# Helical surfaces and charged edges on a ferric uptake regulator

A glycine in the middle of a helix was the most distinctive residue of this site on the ferric uptake regulation protein from Lichenihabitantaceae. Lacking a side chain, it left a shallow hollow among mostly nonpolar neighbours. The binder was a helical miniprotein of 67 residues. All structures and binding outcomes here were computer predictions, not measurements.

Target sequence: MEPGAGRPKLPKNYRLIYGVLCAQAEGHHAAASEIHAAARQLQPGIGYSTVYRALDRLRDLGLVLEVRLPGSASALYEPARPGHAHFHCVECGCVEDVDYSLPVTDLSALAQRYRIEIDSVVTTFNGFCDRCRSGRTEGSA

Starting binder: SEPEEEEDEDDLEYDREEVKEVLDAMFDRMIQKMEREGASEEEMERRMRRFRRFRDAVEEILDEEEQ

Predicted starting complex, target first:
Amino acid sequence: MEPGAGRPKLPKNYRLIYGVLCAQAEGHHAAASEIHAAARQLQPGIGYSTVYRALDRLRDLGLVLEVRLPGSASALYEPARPGHAHFHCVECGCVEDVDYSLPVTDLSALAQRYRIEIDSVVTTFNGFCDRCRSGRTEGSA
Amino acid sequence: SEPEEEEDEDDLEYDREEVKEVLDAMFDRMIQKMEREGASEEEMERRMRRFRRFRDAVEEILDEEEQ
């Protein structure tokens, strides 16, 4: 099955929701209810179902990341920031920012080598955080 | 066949005047907050760039409604 002639533009409400999230302070992790309240200031008719569908679509596109903080009962969201990566602990689920970005020259070389067009990049390191890896060594003093 | 359960919200129209009023209010609150916090010039610039991008994105939505 061939991809369509081009990528369809996101619905207006999804773009509003993304804009609201990107307007948050850097480092802020927002719950869906917070995003919903902010989006409703600009479009009072937006419901929770639209917010969740938008977040799912934006996450699939690599524009938004779902963040789990220790002790948080609900998922939080942040925009995927250019020029940085995330670390995800596979045991406790924590997510930490990692100050790393894939060089543009590497992306260009990959695109040429594999004859692909790269629309976006999400970098995630999966492993064990300091707390969890200390527990794995049996030597935690 | 089955009725399409469209998201009503997908057909919502944006009211240009109301949206601009809200954006102006958001801007004013941001400025007042920065003044209360004594934000540095660098922090002010970052927040202004972020707000401008947000406003541009919203205005793009509004402009599409005029097509």

The binder's third helix lay across that glycine, the target's Gly19, and reached a basic patch formed by Lys9, Lys12 and Arg15. Its second helix covered the target's Gln41 and Leu42, while its first helix and the following loop ran past Asn13 and the stretch from Gln43 to Thr50. Mutations always refer to the binder. Each mutant was compared with the parent, meaning the best design up to that point.

## The flanks and the Leu42 surface

Glu7Arg/Glu13Asn/Glu65Arg was a poorer predicted binder, with no reliable pose. In the parent, Glu7 had no stable contact, the backbone of Glu13 hydrogen-bonded to the target's Gln43, and Glu65 formed a salt bridge with the target's Lys12. Arginine facing that lysine may have been repulsive, although the three charge changes could not be separated.

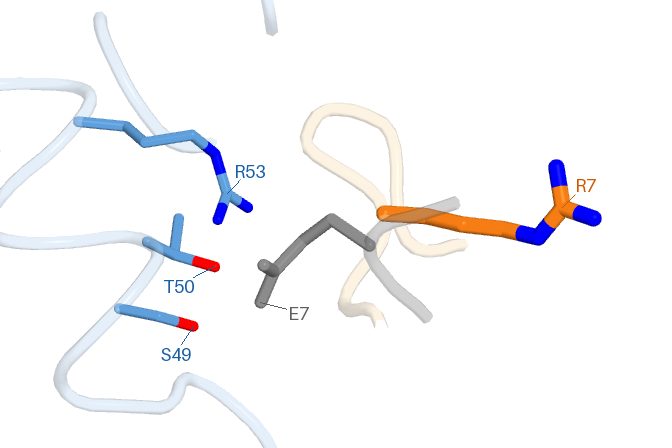
Glu7Arg near the target's Ser49, Thr50 and Arg53, with the old side chain gray, the new one orange and target residues blue. Only one of the repeated predictions is pictured each time, with dashes for its possible hydrogen bonds; the discussion ignores those that don't recur across predictions.

Val22Gln/Ile61Tyr was predicted to bind far more weakly, and the model could not place it with confidence. Val22, in the second helix, had rested on the target's Gln41 and Leu42, and Ile61, in the third, on Lys12, Arg15 and Leu16. Larger, more polar replacements may have fitted either surface badly.

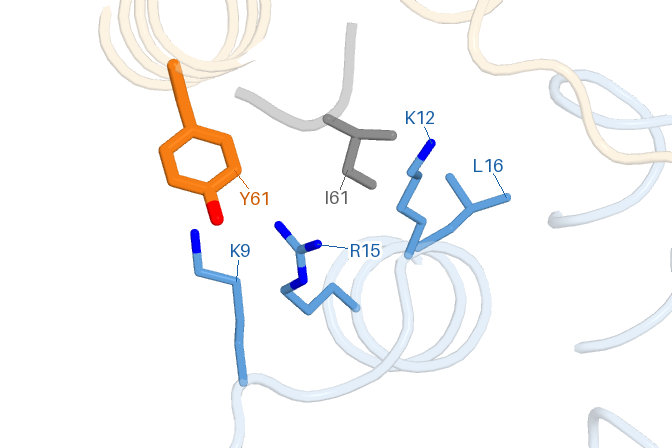
Ile61Tyr laid onto the parent's pose, beside the target's Lys9, Lys12, Arg15 and Leu16.

The predicted effect of Leu23Gln was negative. Leu23 had lain against the target's Leu42, and with glutamine no dependable pose emerged. An amide must shed water to be buried and gains no hydrogen bond from a leucine side chain, which suggested that this position needed hydrocarbon.

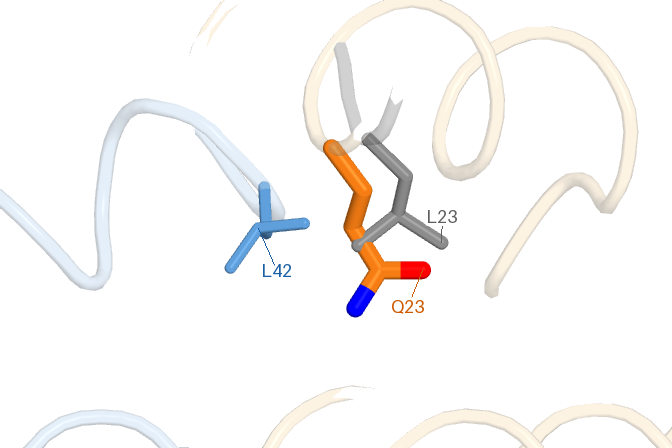
Leu23Gln beside the target's Leu42.

## The first helix and its loop

Leu12Gly was predicted to be neutral and was not kept. The loop leucine had covered the target's Gln43, Gly45 and Ile46, whereas glycine only grazed Gln43. The binder shifted, losing the hydrogen bond from its Glu9 backbone to Asn13 but pairing its Asp8 with the target's Arg53, perhaps in compensation.

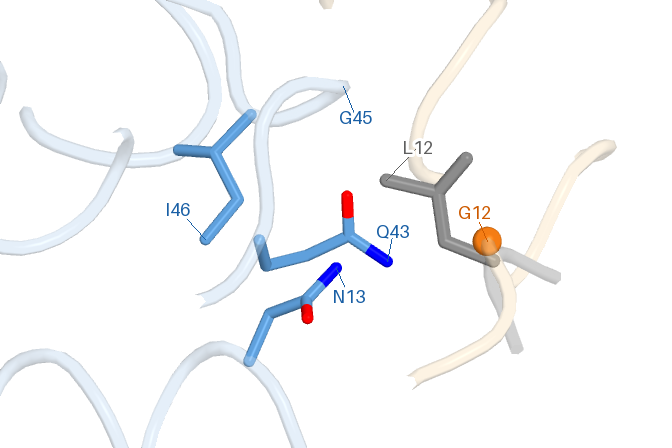
Leu12Gly with the target's Asn13, Gln43, Gly45 and Ile46.

Asp10Tyr also left predicted affinity about the same, and the parent stood. Aspartate had only brushed the target's Asn13; tyrosine lay against Asn13 and Gln43 and hydrogen-bonded to Asn13 through its backbone. The pose moved, however, and the binder's Glu9 lost its bonds to Asn13 and Thr50. This segment appeared able to trade one set of contacts for another.

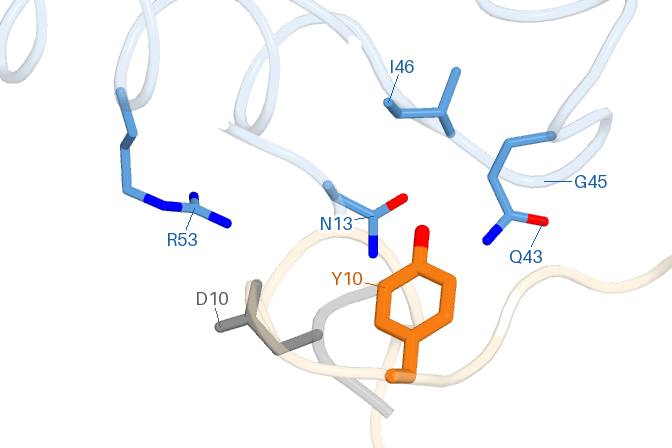
Asp10Tyr with the target's Asn13, Gln43, Gly45, Ile46 and Arg53.

## The hollow at Gly19

Ala57Ile was a better predicted binder and became the parent. Alanine, in the third helix, had made no lasting contact, but isoleucine reached the target's Arg15, Tyr18 and Gly19. A branched hydrocarbon probably filled space left open by the glycine. Further along, the binder's Arg46 gained a salt bridge with the target's Glu26.

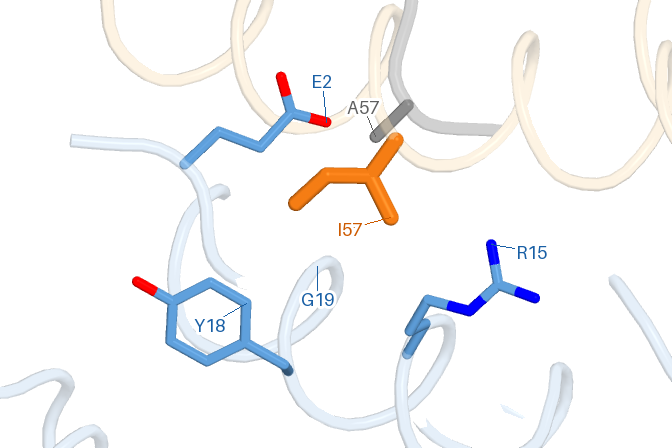
Ala57Ile beside the target's Arg15, Tyr18 and Gly19.

Phe54Tyr was expected to reduce affinity. Either ring sat on the target's Gly19, Val20, Ala23 and Leu42, but the added hydroxyl found no hydrogen-bond partner there and may have been costly to bury. The binder's Arg46 and Arg50 also lost touch with the target's Glu26.

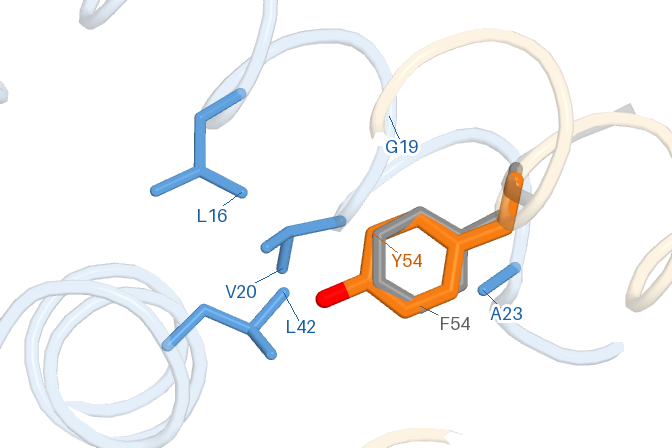
Phe54Tyr among the target's Leu16, Gly19, Val20, Ala23 and Leu42.

Glu9Ser/Ile57Tyr was predicted to be deleterious. Serine kept the backbone bond to the target's Asn13 but lacked glutamate's hydrogen bonds to Gly47 and Thr50 and its salt bridge with the target's Arg53. Tyrosine still covered Arg15 and Gly19, and bonded to the Arg15 backbone, but no longer lay on Tyr18. Either mutation could have been responsible.

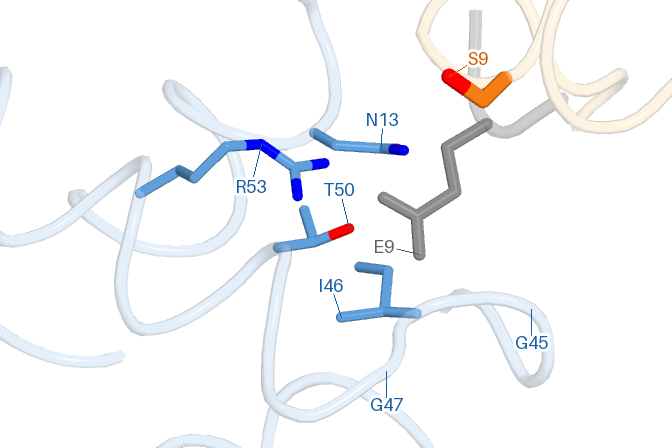
Glu9Ser with the target's Asn13, Gly47, Thr50 and Arg53.

For Glu9Arg/Phe54Asp/Ile61Lys, the predicted effect was strongly negative, and no credible pose remained. Arginine replaced the acid paired with the target's Arg53, aspartate replaced the ring over Gly19 and Val20, and lysine replaced the isoleucine beside Lys12 and Arg15. Charge repulsion and lost nonpolar packing were both plausible causes.

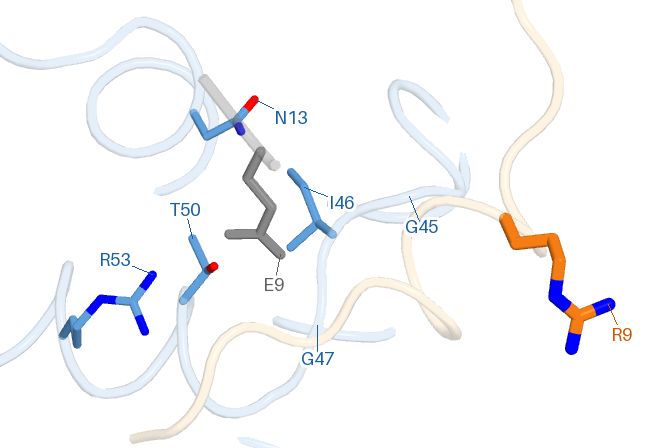
Glu9Arg laid onto the parent's pose, near the target's Asn13, Gly47, Thr50 and Arg53.

## The rim of the site

Glu18His was predicted to bind more tightly and was carried forward. The glutamate, in the second helix, had no regular partner, while histidine hydrogen-bonded to the backbone of the target's Gln41. Its ring can donate a hydrogen bond to a carbonyl, as a carboxylate cannot, which may explain the gain. The binder's Asp10 also formed backbone bonds with the target's Lys12 and Asn13, although the Arg46 salt bridge was lost.

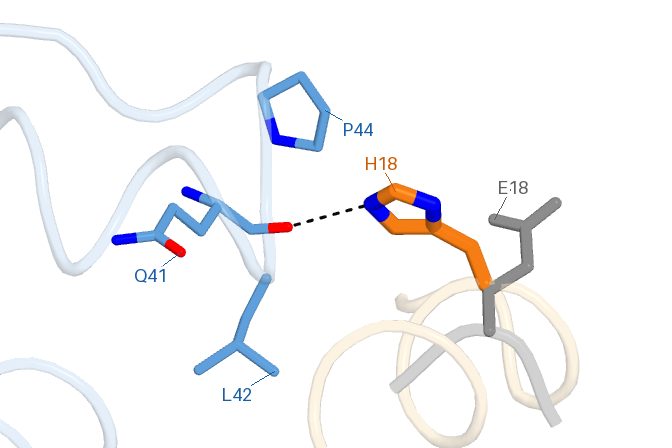
Glu18His beside the target's Gln41, Leu42 and Pro44.

Glu9Tyr/Arg50Ser/Ile57Val gave a poorer predicted binder. Position 9 kept its backbone bond to the target's Asn13 and added one to Thr50. Arg50, however, had lain on the target's Ala23 and Ala25, and Ile57 on Arg15 and Gly19, and their shorter replacements scarcely reached the surface. Thinner packing along the third helix was a plausible, though unisolated, cause.

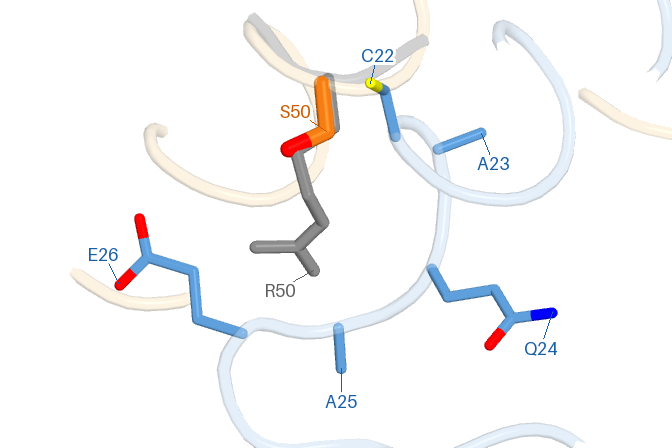
Arg50Ser beside the target's Cys22, Ala23, Gln24, Ala25 and Glu26.

## The basic patch and its neighbours

Glu64Tyr was predicted to bind more weakly. Near the end of the third helix, glutamate had formed salt bridges with the target's Lys9 and Arg15, whereas tyrosine made only glancing contact with Lys9. An uncharged ring was apparently no substitute for an acid between these positive charges.

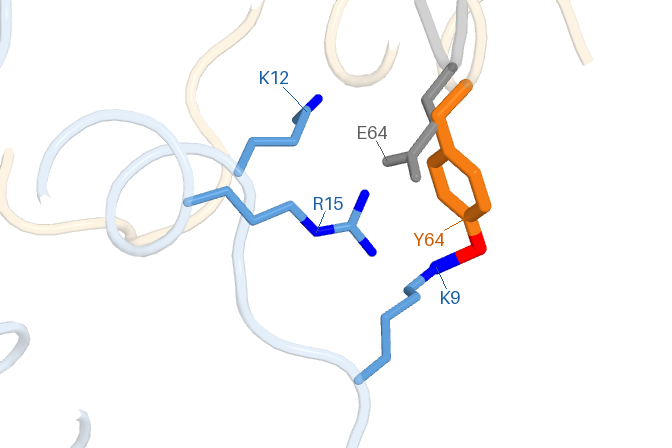
Glu64Tyr with the target's Lys9, Lys12 and Arg15.

Pro3Ser/Asp11Ser/Glu60Gly was expected to reduce affinity. Position 3 had no stable target contact in either form. Asp11 had rested on the target's Pro11 and Lys12 and bonded to the Lys12 backbone, and Glu60 had skimmed Lys9 and Arg15; neither replacement engaged the target. The binder's Asp10 lost its backbone bonds as well. Removing acids near a basic surface may have contributed, as may placing flexible glycine in a helix.

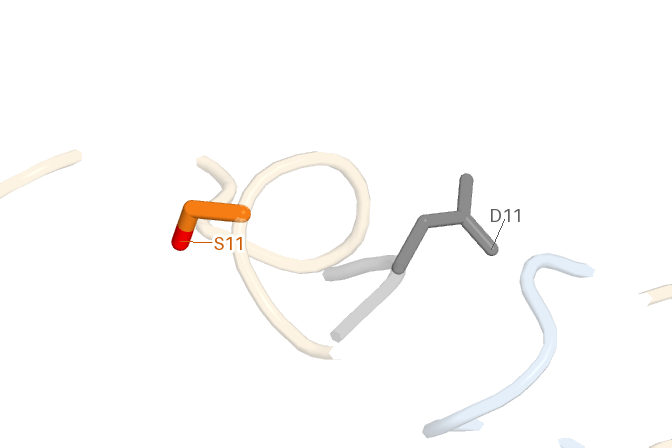
Asp11Ser, with the old binder laid onto the new pose and no target residue close enough to be drawn.

Glu65Leu was predicted to be deleterious. Leucine still touched the target's Lys12, but nonpolar contact replaced a salt bridge, and the binder's Glu9 and Asp10 lost hydrogen bonds elsewhere. A side chain with no oxygen to offer the lysine was perhaps ill suited to this edge.

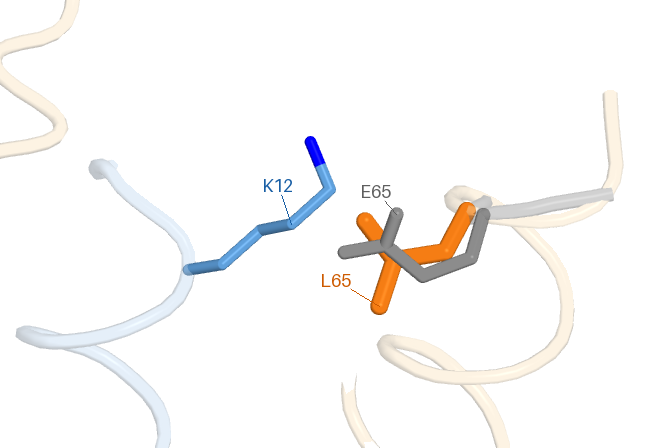
Glu65Leu beside the target's Lys12.

## From Cys22 across the two helices

Arg50Met made no appreciable difference to predicted binding and was not adopted. Arginine had lain along the target's Ala23 and Ala25; methionine lay along Ala25 and Glu26, and the binder's Arg46 regained its salt bridge with Glu26. A long side chain seemed sufficient here, with or without a charge.

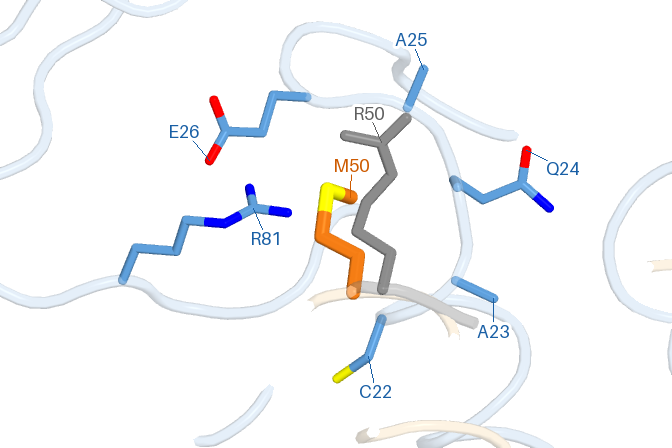
Arg50Met beside the target's Cys22, Ala23, Gln24, Ala25 and Glu26.

Phe54Pro/Glu60Asp was a much poorer predicted binder. Proline touched the target's Gly19, Cys22 and Ala23 but gave up phenylalanine's contacts with Leu16, Val20 and Leu42, and it may also have bent the helix. Aspartate, like glutamate, only approached Lys9 and Arg15. Proline was therefore the likelier cause, although it was not tested alone.

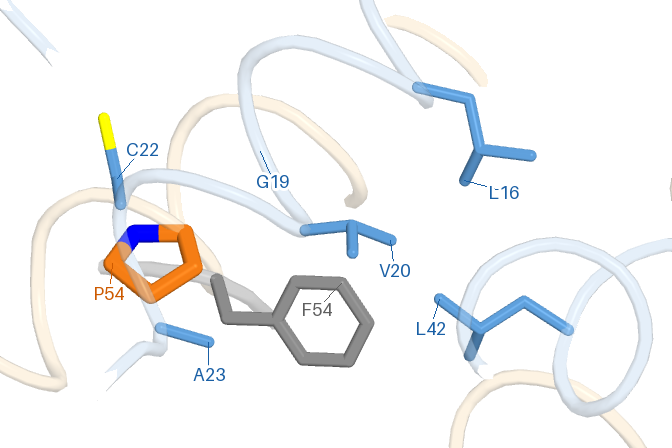
Phe54Pro among the target's Leu16, Gly19, Val20, Cys22, Ala23 and Leu42.

The predicted effect of Asp10Asn/Arg53Leu was positive, and both mutations entered the parent. Leucine settled on the target's Cys22, which the binder's arginine had hardly reached, a reasonable match of nonpolar groups. Asparagine stayed on the target's Pro11 and bonded to the Lys12 backbone, but lost aspartate's links to the target's Asn13, Tyr14 and Arg53. Salt bridges formed from the binder's Arg46 to Glu26 and from its Glu60 to Arg15. Neither mutation could be credited separately.

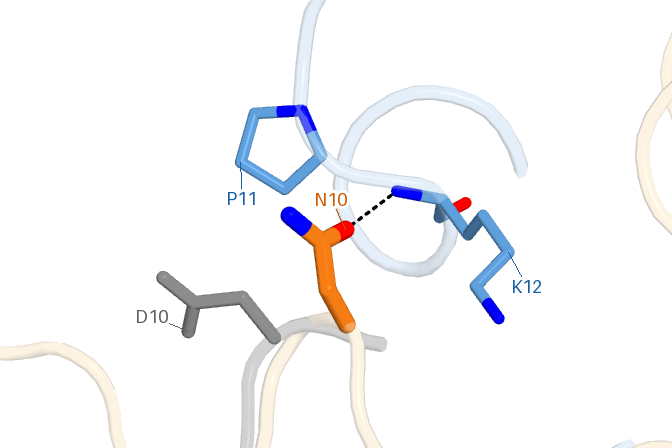
Asp10Asn beside the target's Pro11 and Lys12, with the old binder laid onto the new pose.

Glu4Pro/Val22Thr/Glu65Gln was expected to enhance affinity and became the next parent. Position 4, previously free of stable contacts, now grazed the target's Arg53. Threonine, similar in shape to valine, kept the packing on Gln41 and Leu42. Glutamine gave up the salt bridge and only brushed Lys12, while the binder's Glu9 gained a hydrogen bond to Thr50. These contacts did not clearly explain the improvement.

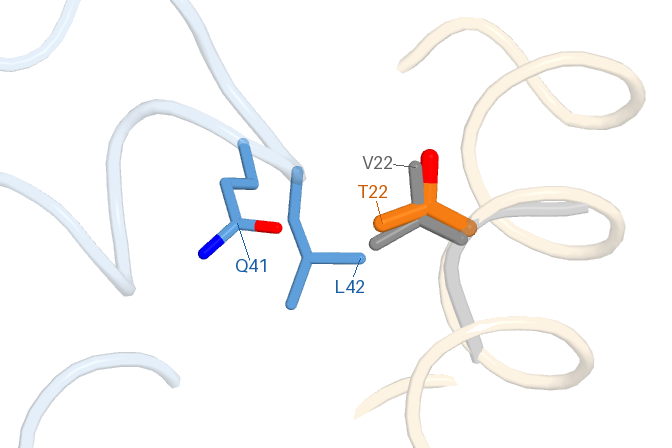
Val22Thr beside the target's Gln41 and Leu42.

Phe54Met was predicted to be neutral, so phenylalanine stayed. Methionine covered the target's Gly19, Val20 and Ala23 but not Leu42, which the binder's Met26 now touched instead. The hollow evidently accepted a sizeable nonpolar side chain without requiring a ring.

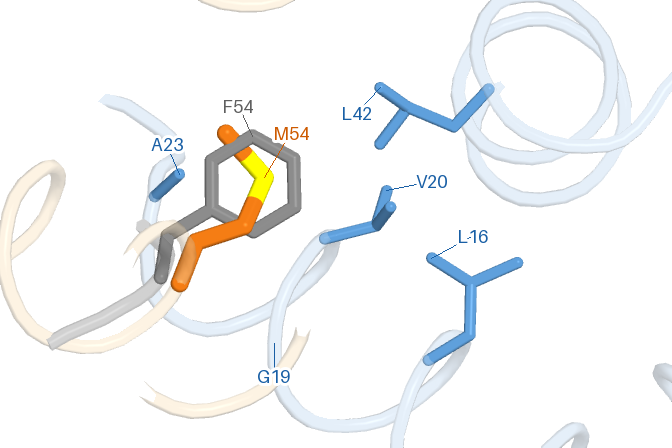
Phe54Met among the target's Leu16, Gly19, Val20, Ala23 and Leu42.

## The assembled interface

The best design combined Glu4Pro/Asp10Asn/Glu18His/Val22Thr/Arg53Leu/Ala57Ile/Glu65Gln. It was a far better predicted binder than the starting design, with a confidently modelled interface.

Final binder: SEPPEEEDENDLEYDREHVKETLDAMFDRMIQKMEREGASEEEMERRMRRFRLFRDIVEEILDEQEQ

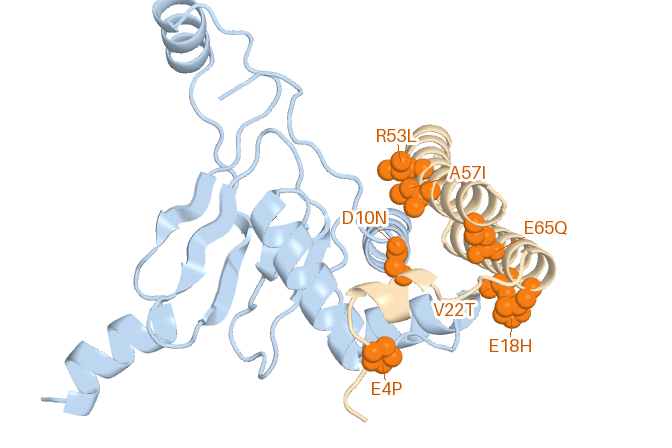
The final complex, with the target pale blue, the binder pale orange and side chains that differ from the start as orange spheres.

The predictions favored a nonpolar core over the target's Gly19 and Leu42, with the binder supplying phenylalanine or methionine at position 54, isoleucine at 57 and leucine at 23. Isoleucine at 61, leucine at 53 and a compact, branched residue at 22 completed that surface, although these positions were varied only in combinations.

Around the core, the predictions favored glutamate at binder position 64 for the target's Lys9 and Arg15, and histidine at 18 for the Gln41 backbone. Less directly, they supported keeping Glu9 near the target's Thr50 and Arg53, Glu60 near Arg15, and a long side chain at position 50. Binder positions 10 and 12 were more tolerant.

The changes to avoid, by the same predictions, were polar groups at binder positions 23 and 54, tyrosine at 64 and leucine at 65. Proline within the third helix and positive charges facing the target's basic residues appeared only in combined mutants, but all of those were poorer predicted binders.